Target, a DUF4262 domain-containing protein from an unclassified Arthrobacter: MCEICQGMSIQESLRRDDEQIARSGWMVTHVESEDPAGRLSYSMGLTAVRHPELVMLGSAPRLAQFVLGTAASQVVGGHRRFEVGEPWVLAGERYRVANGRPRAHLLLGARRRYGKGITVLEFIADTPWWGRARGAG

Starting design, a 67-residue minibinder: QVREYTLPGPNNPKNKELISKFQAVLEKLFERARKSGGDKDNYETYRKKAEKALERFFQNTPFEKEQ

Co-folded model of the target and the binder:
Amino acid sequence: MCEICQGMSIQESLRRDDEQIARSGWMVTHVESEDPAGRLSYSMGLTAVRHPELVMLGSAPRLAQFVLGTAASQVVGGHRRFEVGEPWVLAGERYRVANGRPRAHLLLGARRRYGKGITVLEFIADTPWWGRARGAG
Amino acid sequence: QVREYTLPGPNNPKNKELISKFQAVLEKLFERARKSGGDKDNYETYRKKAEKALERFFQNTPFEKEQ
């Protein structure tokens, strides 16, 4: 549900985001797109603990919320550090951790909060397609 | 204006038990789809079914909103 679309001011939304990050150390936000392949979900808060922010492209928002939120909670609460090239299994599905630099310009909220120099990891569903590249290919 | 939004759930520690149920439901859905032979030839179809079931689960299992 889009809080701004329901009358919440931008200032109220930013304050809510600040409070969420203060409570848990992280949050996940979602960007709508008319094209399902252009849907974007990303974390905020991880930069403050010297970890890249996390992003998923093209996934259903509720799935991305679960995946990125689980990963972010492991970073903050579990002191986990994800690395490029690392496989990660969640709920029986495999994900590949990739360099998220090609997506960094899309994380507008994170860039506003932490500056243009943020680092980013992309979580990509690692489907069992023989020998094919995933994503935009 | 870019439409950004949040979803209740994993961001709120009060939903820990519901998150565990959510994970178990998701694991079961993907496992069932893989056992039906959808892993290699019909991945998009099984993913769409899982996403729809996920939406129904979320709509029927209220998470506390982050305020």
């Amino acid at each position: 549900m889009c809080e701004i679309c329901q009358g919440m001011s931008i200032q109220e939304s930013l304050r809510r985001d600040d409070e969420q990050i203060a409570r848990s150390g992280w949050m996940v936000t979602h960007v709508e797109s008319e094209d399902p392949a252009g849907r974007l979900s990303y974390s905020m808060g991880l930069t403050a603990v010297r970890h890249p922010e996390l992003v998923m492209l093209g996934s259903a928002p509720r799935l991305a919320q679960f995946v990125l939120g689980t990963a972010a909670s492991q970073v903050v609460g579990g002191h986990r550090r994800f690395e490029v090239g690392e496989p990660w299994v969640l709920a029986g599905e495999r994900y590949r951790v990739a360099n998220g630099r090609p997506r960094a310009h899309l994380l507008l909220g994170a860039r506003r909060r932490y500056g243009k120099g943020i680092t980013v990891l992309e979580f990509i569903a690692d489907t069992p397609w023989w020998g094919r590249a995933r994503g935009a290919g | 204006q870019v439409r950004e939004y949040t979803l209740p759930g994993p961001n709120n520690p009060k939903n820990k038990e519901l998150i565990s149920k959510f994970q178990a439901v998701l694991e079961k859905l993907f496992e069932r789809a893989r056992k039906s032979g959808g892993d290699k030839d019909n991945y998009e179809t099984y993913r769409k079914k899982a996403e729809k079931a996920l939406e129904r689960f979320f709509q029927n299992t209220p998470f506390e909103k982050e305020q």

The site has two parts. The binder's N-terminal loop runs along target residues T29 to E32 and pairs with their backbone. Its two helices cover a neighboring patch, where the target's nonpolar A60, L63, F66 and A91 lie beside its charged R62 and E93.

All structures and changes in binding described here are computed, and none is measured. Each mutant carries one replacement in the binder and is compared with the incumbent, the best design up to that point.

## Mutant 1: V2M

V2M is predicted to leave binding about the same. The loop valine only grazes target V31 and L108, and methionine finds no lasting partner, so this side chain seems to contribute little. The starting design remains the incumbent.

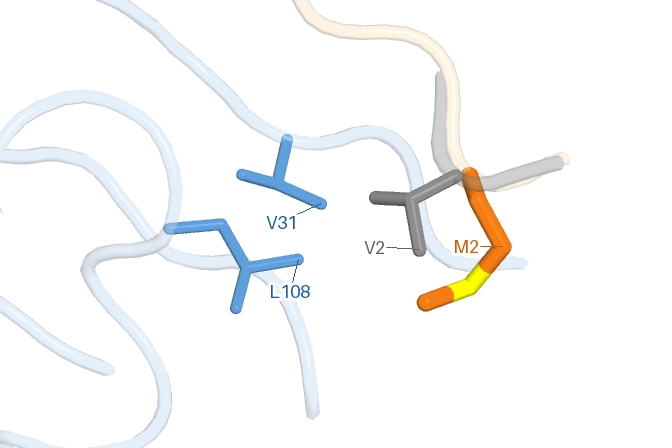
V2M beside target V31 and L108, with the old side chain in gray, the new one in orange and target residues in blue. Each close-up shows one of several predicted models, with close polar atoms joined by dashes; the text counts only contacts that most of the models share.

## Mutant 2: E4Y

E4Y is predicted to weaken binding. The loop glutamate hydrogen-bonds to target T29 and Y42 while resting against V31 and Y42. The mutant cannot be placed reliably, but a bulky, neutral ring plausibly fails to reproduce the carboxylate's bonds.

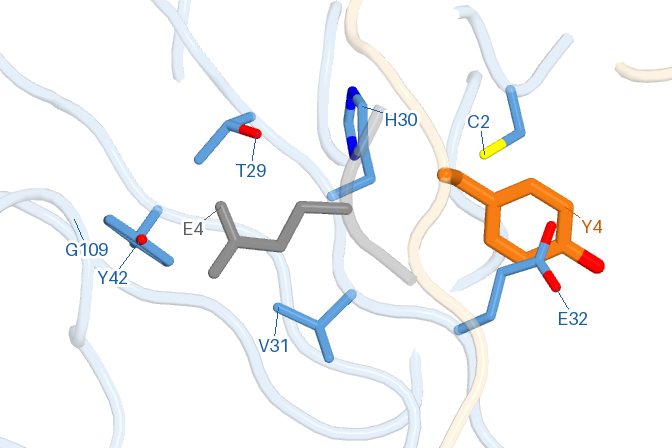
E4Y, laid onto the earlier pose, near target T29, V31 and Y42.

## Mutant 3: N11D

The N11D mutant is predicted to bind worse. Binder N11, also in the loop, lies against target W26 and hydrogen-bonds to target Q65. Aspartate adds a charge and removes the side chain's hydrogen-bond donor. Either could matter, though no dependable pose emerges to tell.

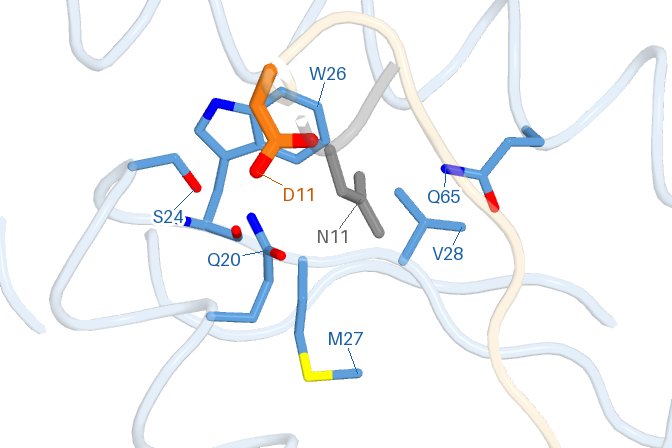
N11D, laid onto the earlier pose, near target W26 and Q65.

## Mutant 4: E51P

E51P is predicted to destabilize the complex. The glutamate sits in helix 2 against target A60, and the mutant's placement is uncertain. Proline lacks the backbone hydrogen that a helix needs, so it may disturb the helix as well as remove a useful side chain.

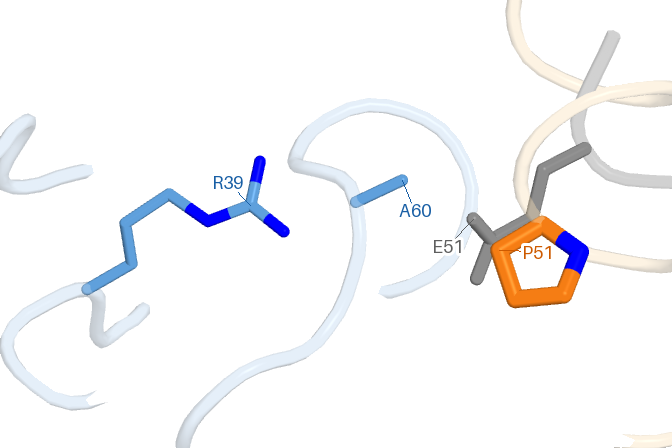
E51P with target R39 and A60.

## Mutant 5: E4I

Weaker binding is predicted for E4I, with no well-defined pose. Isoleucine could in principle pack against target V31, but its side chain cannot hydrogen-bond to T29 or Y42 there. Together with E4Y, this suggests that the position depends on glutamate's particular polar contacts.

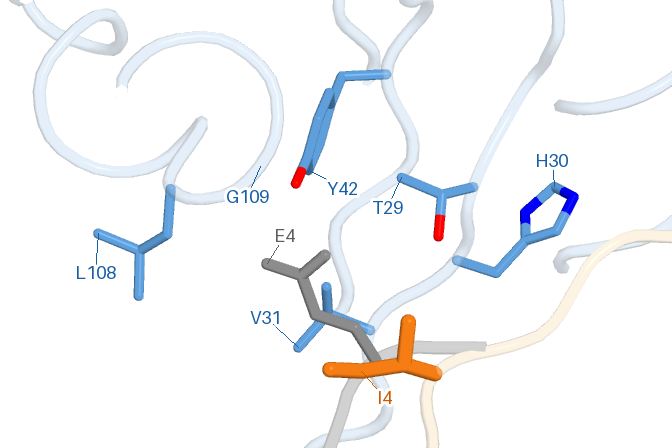
E4I with target T29, V31 and Y42.

## Mutant 6: E51R

With E51R, the design is predicted to bind worse. Arginine suits a helix but reverses the charge beside target A60. Repulsion from the nearby target R39 is a possible cause, although the mutant has no trustworthy pose.

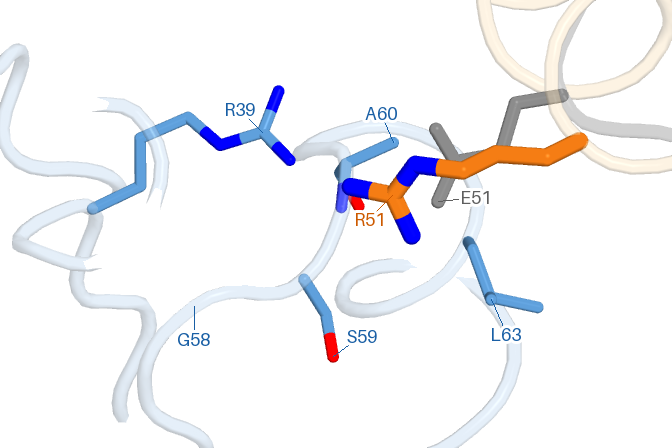
E51R, laid onto the earlier pose, near target R39 and A60.

## Mutant 7: A50Q

A50Q is predicted to strengthen binding greatly. The helix 2 alanine has no stable contact, whereas the longer glutamine reaches target W129. The binder shifts, bringing its L26 and F30 onto target L63 and its F30 onto target T127, while its L54 leaves L63. The gain probably reflects both the added reach and this repacking. This mutant becomes the incumbent.

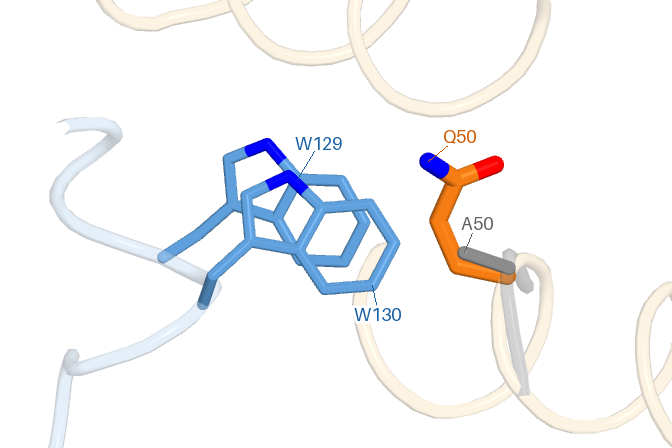
A50Q near target W129 and W130, with the old binder laid onto the new pose.

## Mutant 8: L7F

L7F is predicted to weaken binding sharply. The loop leucine fits among target H30, P61, R62 and Q65, and phenylalanine keeps all but Q65. As the pose moves, binder Y5 leaves target P61 and binder N11 loses its hydrogen bond to Q65. The ring appears too bulky to fit without displacing its neighbors.

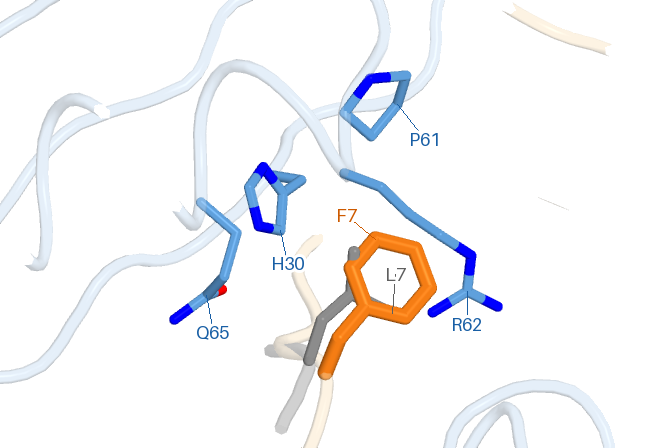
L7F among target H30, P61, R62 and Q65.

## Mutant 9: Q50L

The Q50L mutant is predicted to bind far worse. Leucine gives up the contact with target W129 and only brushes L63, while binder N11 loses hydrogen bonds to target Q65 and F66. Nonpolar bulk seems a poor substitute for glutamine's longer reach and polar tip.

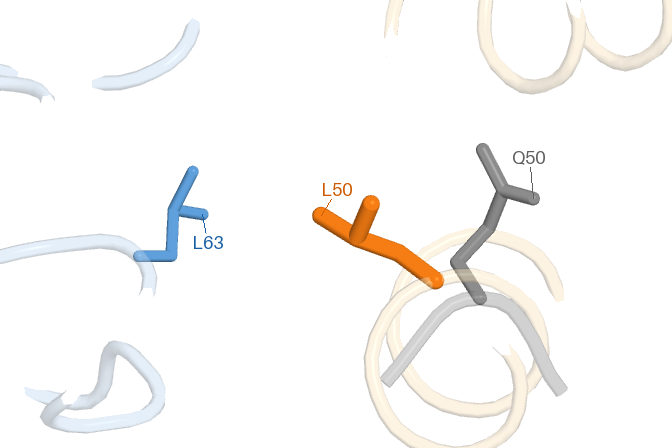
Q50L near target L63, with the old binder laid onto the new pose.

## Mutant 10: L26Y

L26Y is predicted to destabilize the complex severely. This helix 1 leucine nestles among target L63, F66 and A91. No reliable pose is found with tyrosine, whose larger ring and hydroxyl are probably hard to accommodate in so nonpolar a space.

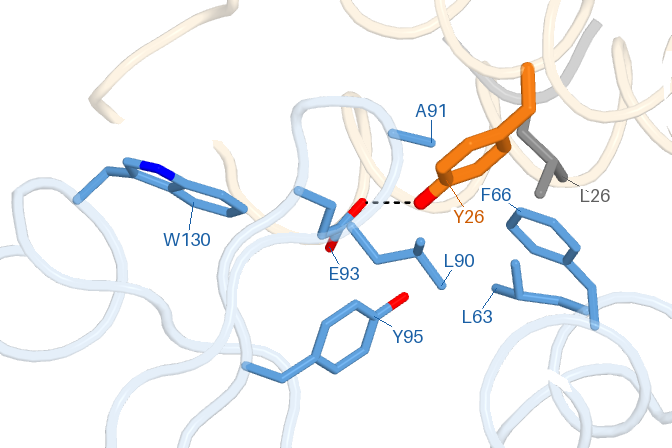
L26Y with target L63, F66 and A91.

## Mutant 11: F58Y

F58Y is predicted to weaken binding. Either ring lies against target R62 from helix 2, but with the added hydroxyl the binder moves, and its P10 and N11 lose contact with target F66. The cost may therefore arise away from the replacement.

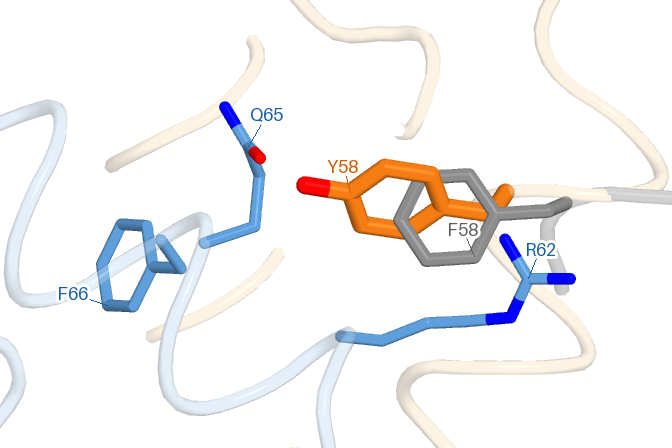
F58Y with target R62, Q65 and F66.

## Mutant 12: F22H

Binding is predicted to worsen with F22H. The helix 1 phenylalanine meets target F66, whereas the smaller, more polar histidine holds no contact. Binder Q23 also leaves F66 in the altered pose, which suggests that covering this target ring matters.

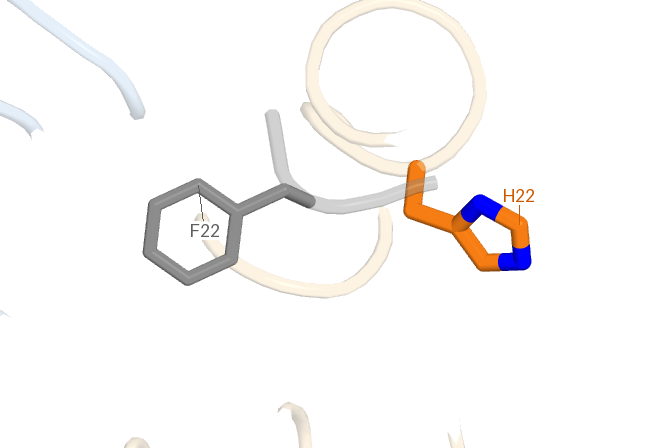
F22H, with the old binder laid onto the new pose and no target residue close enough to draw.

## Mutant 13: Y5H

Y5H is predicted to weaken binding substantially. Histidine preserves the loop's backbone hydrogen bonds to target T29 and H30 and adds a bond to E32, but no longer touches target C2 or P61. The new polar bond apparently cannot make up for the packing of a larger, less polar ring.

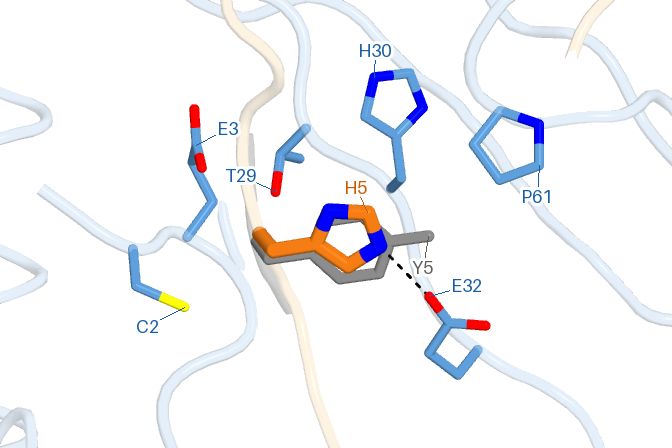
Y5H with target C2, T29, H30, E32 and P61.

## Mutant 14: R34N

The R34N mutant is predicted to bind about as well as the incumbent. The helix 1 arginine bonds to the backbone of target G92, forms a salt bridge with E93 and touches T127, whereas asparagine merely skims target W129. Binder R47 takes over the bridge to E93, which may offset the loss. The replacement is not kept.

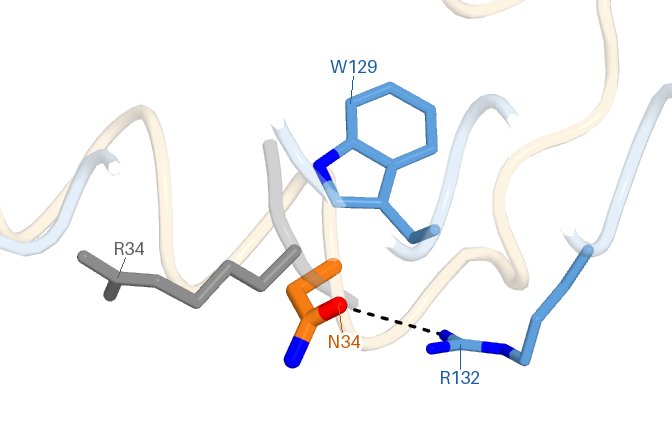
R34N near target W129 and R132, with the old binder laid onto the new pose.

## Mutant 15: R34K

R34K is predicted to stabilize the complex. Lysine trades the arginine's contacts for packing against target W129, and the pose adjusts. Binder R47 pairs with target E93, binder F30 meets target G92, and binder L54 returns to target L63. Those gains also accompany R34N, so the likely advantage is lysine's long chain lying against the tryptophan. The incumbent is now A50Q+R34K.

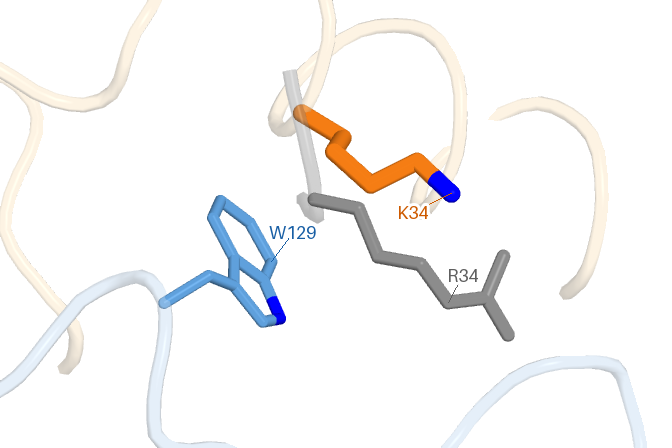
R34K near target W129, with the old binder laid onto the new pose.

## Mutant 16: E51D

Much weaker binding is predicted for E51D. In the incumbent, the glutamate forms a salt bridge with target R39 and rests on A60. Aspartate has the same charge but is one carbon shorter, and appears unable to reach R39. The bridge from binder E55 to target R62 also disappears.

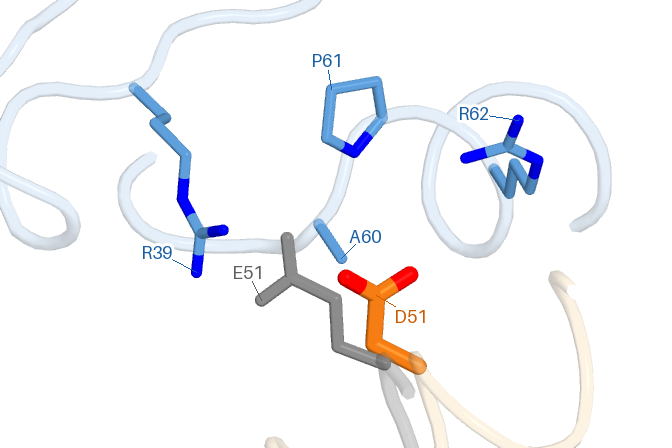
E51D with target R39, A60 and R62.

## Mutant 17: G38P

G38P is predicted to destabilize the complex markedly. The glycine, in the loop between the helices, makes only slight contact with target W130, and proline makes none that lasts. The binder shifts, and its Y43 and Y46 both leave W130. Proline's rigid backbone may prevent the turn that positions them.

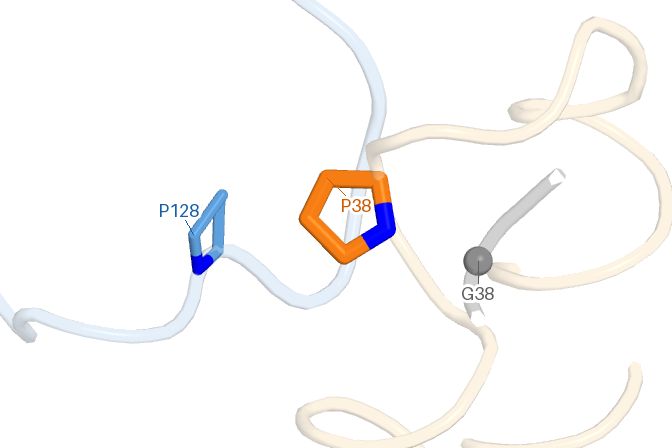
G38P near target P128, with the old binder laid onto the new pose.

## Mutant 18: Y5F

Y5F leaves predicted binding essentially unchanged, and the incumbent stays. Phenylalanine retains the backbone bonds and the packing against target H30, E32 and P61. Read alongside Y5H, this suggests that the six-membered ring matters and the hydroxyl is dispensable.

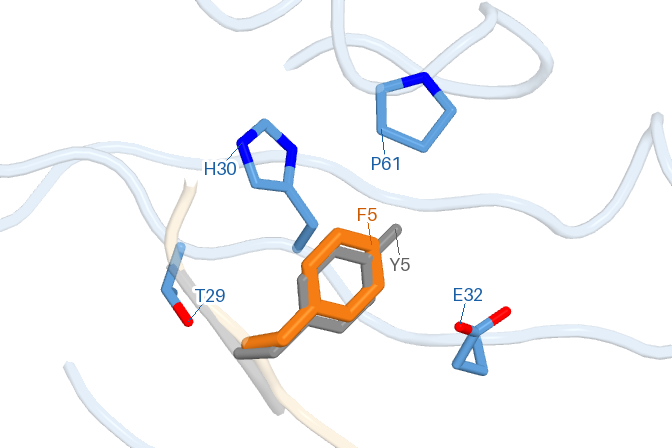
Y5F with target T29, H30, E32 and P61.

## Mutant 19: D41F

D41F is predicted to make little difference to binding and is not carried forward. The loop aspartate has no regular partner, while phenylalanine reaches target W130 and binder Y46 gains a hydrogen bond to target E93. The contacts do not explain why no benefit follows.

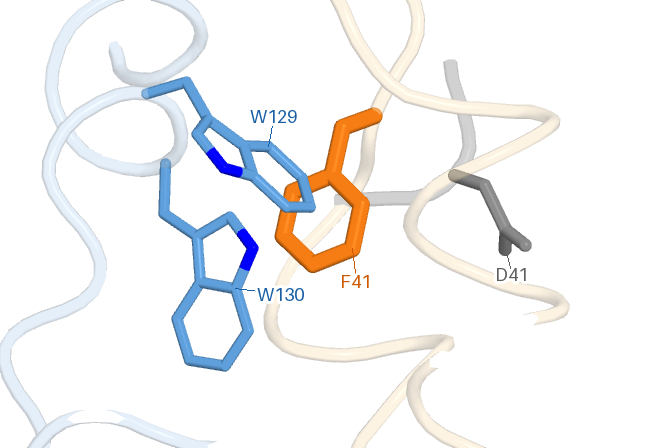
D41F with target W129 and W130.

## Final design

The best design overall is A50Q+R34K: QVREYTLPGPNNPKNKELISKFQAVLEKLFERAKKSGGDKDNYETYRKKQEKALERFFQNTPFEKEQ

It is predicted to bind far better than the starting design, with moderate confidence in the modelled interface. In this complex, binder Q50 lies against target L63, and target W129 is covered by binder F30, A33 and K34.

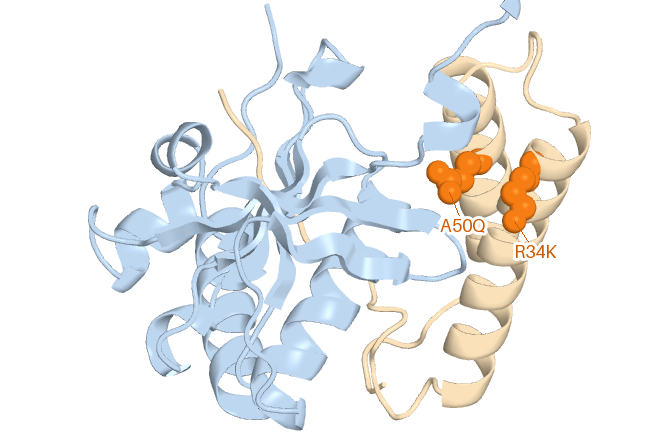
The final complex, with the target in pale blue, the binder in pale orange and the side chains changed by A50Q+R34K as orange spheres.

## What the target favors

Along the target's T29 to E32 segment, the predictions favor backbone pairing supported by well-fitted binder side chains: glutamate at position 4 for hydrogen bonds, tyrosine or phenylalanine at 5, and leucine at 7. Asparagine is preferred to aspartate at binder position 11, beside target W26.

On the binder's helices, they favor phenylalanine at 22 and leucine at 26 over the nonpolar patch around target F66, and phenylalanine at 58 against target R62. The predicted gains come from glutamine at 50 and lysine at 34, near target L63 and W129. Charged binder residues complement the target's, with R47 facing E93, E55 facing R62 and E51 facing R39. Position 51 appears to need both the charge and the length of glutamate.

The predictions argue against larger rings at binder positions 7 and 26, histidine at 5 and 22, tyrosine at 58, leucine at 50, and proline at 38 or 51. The larger nonpolar side chains tried at loop positions 2 and 41 bring no predicted benefit.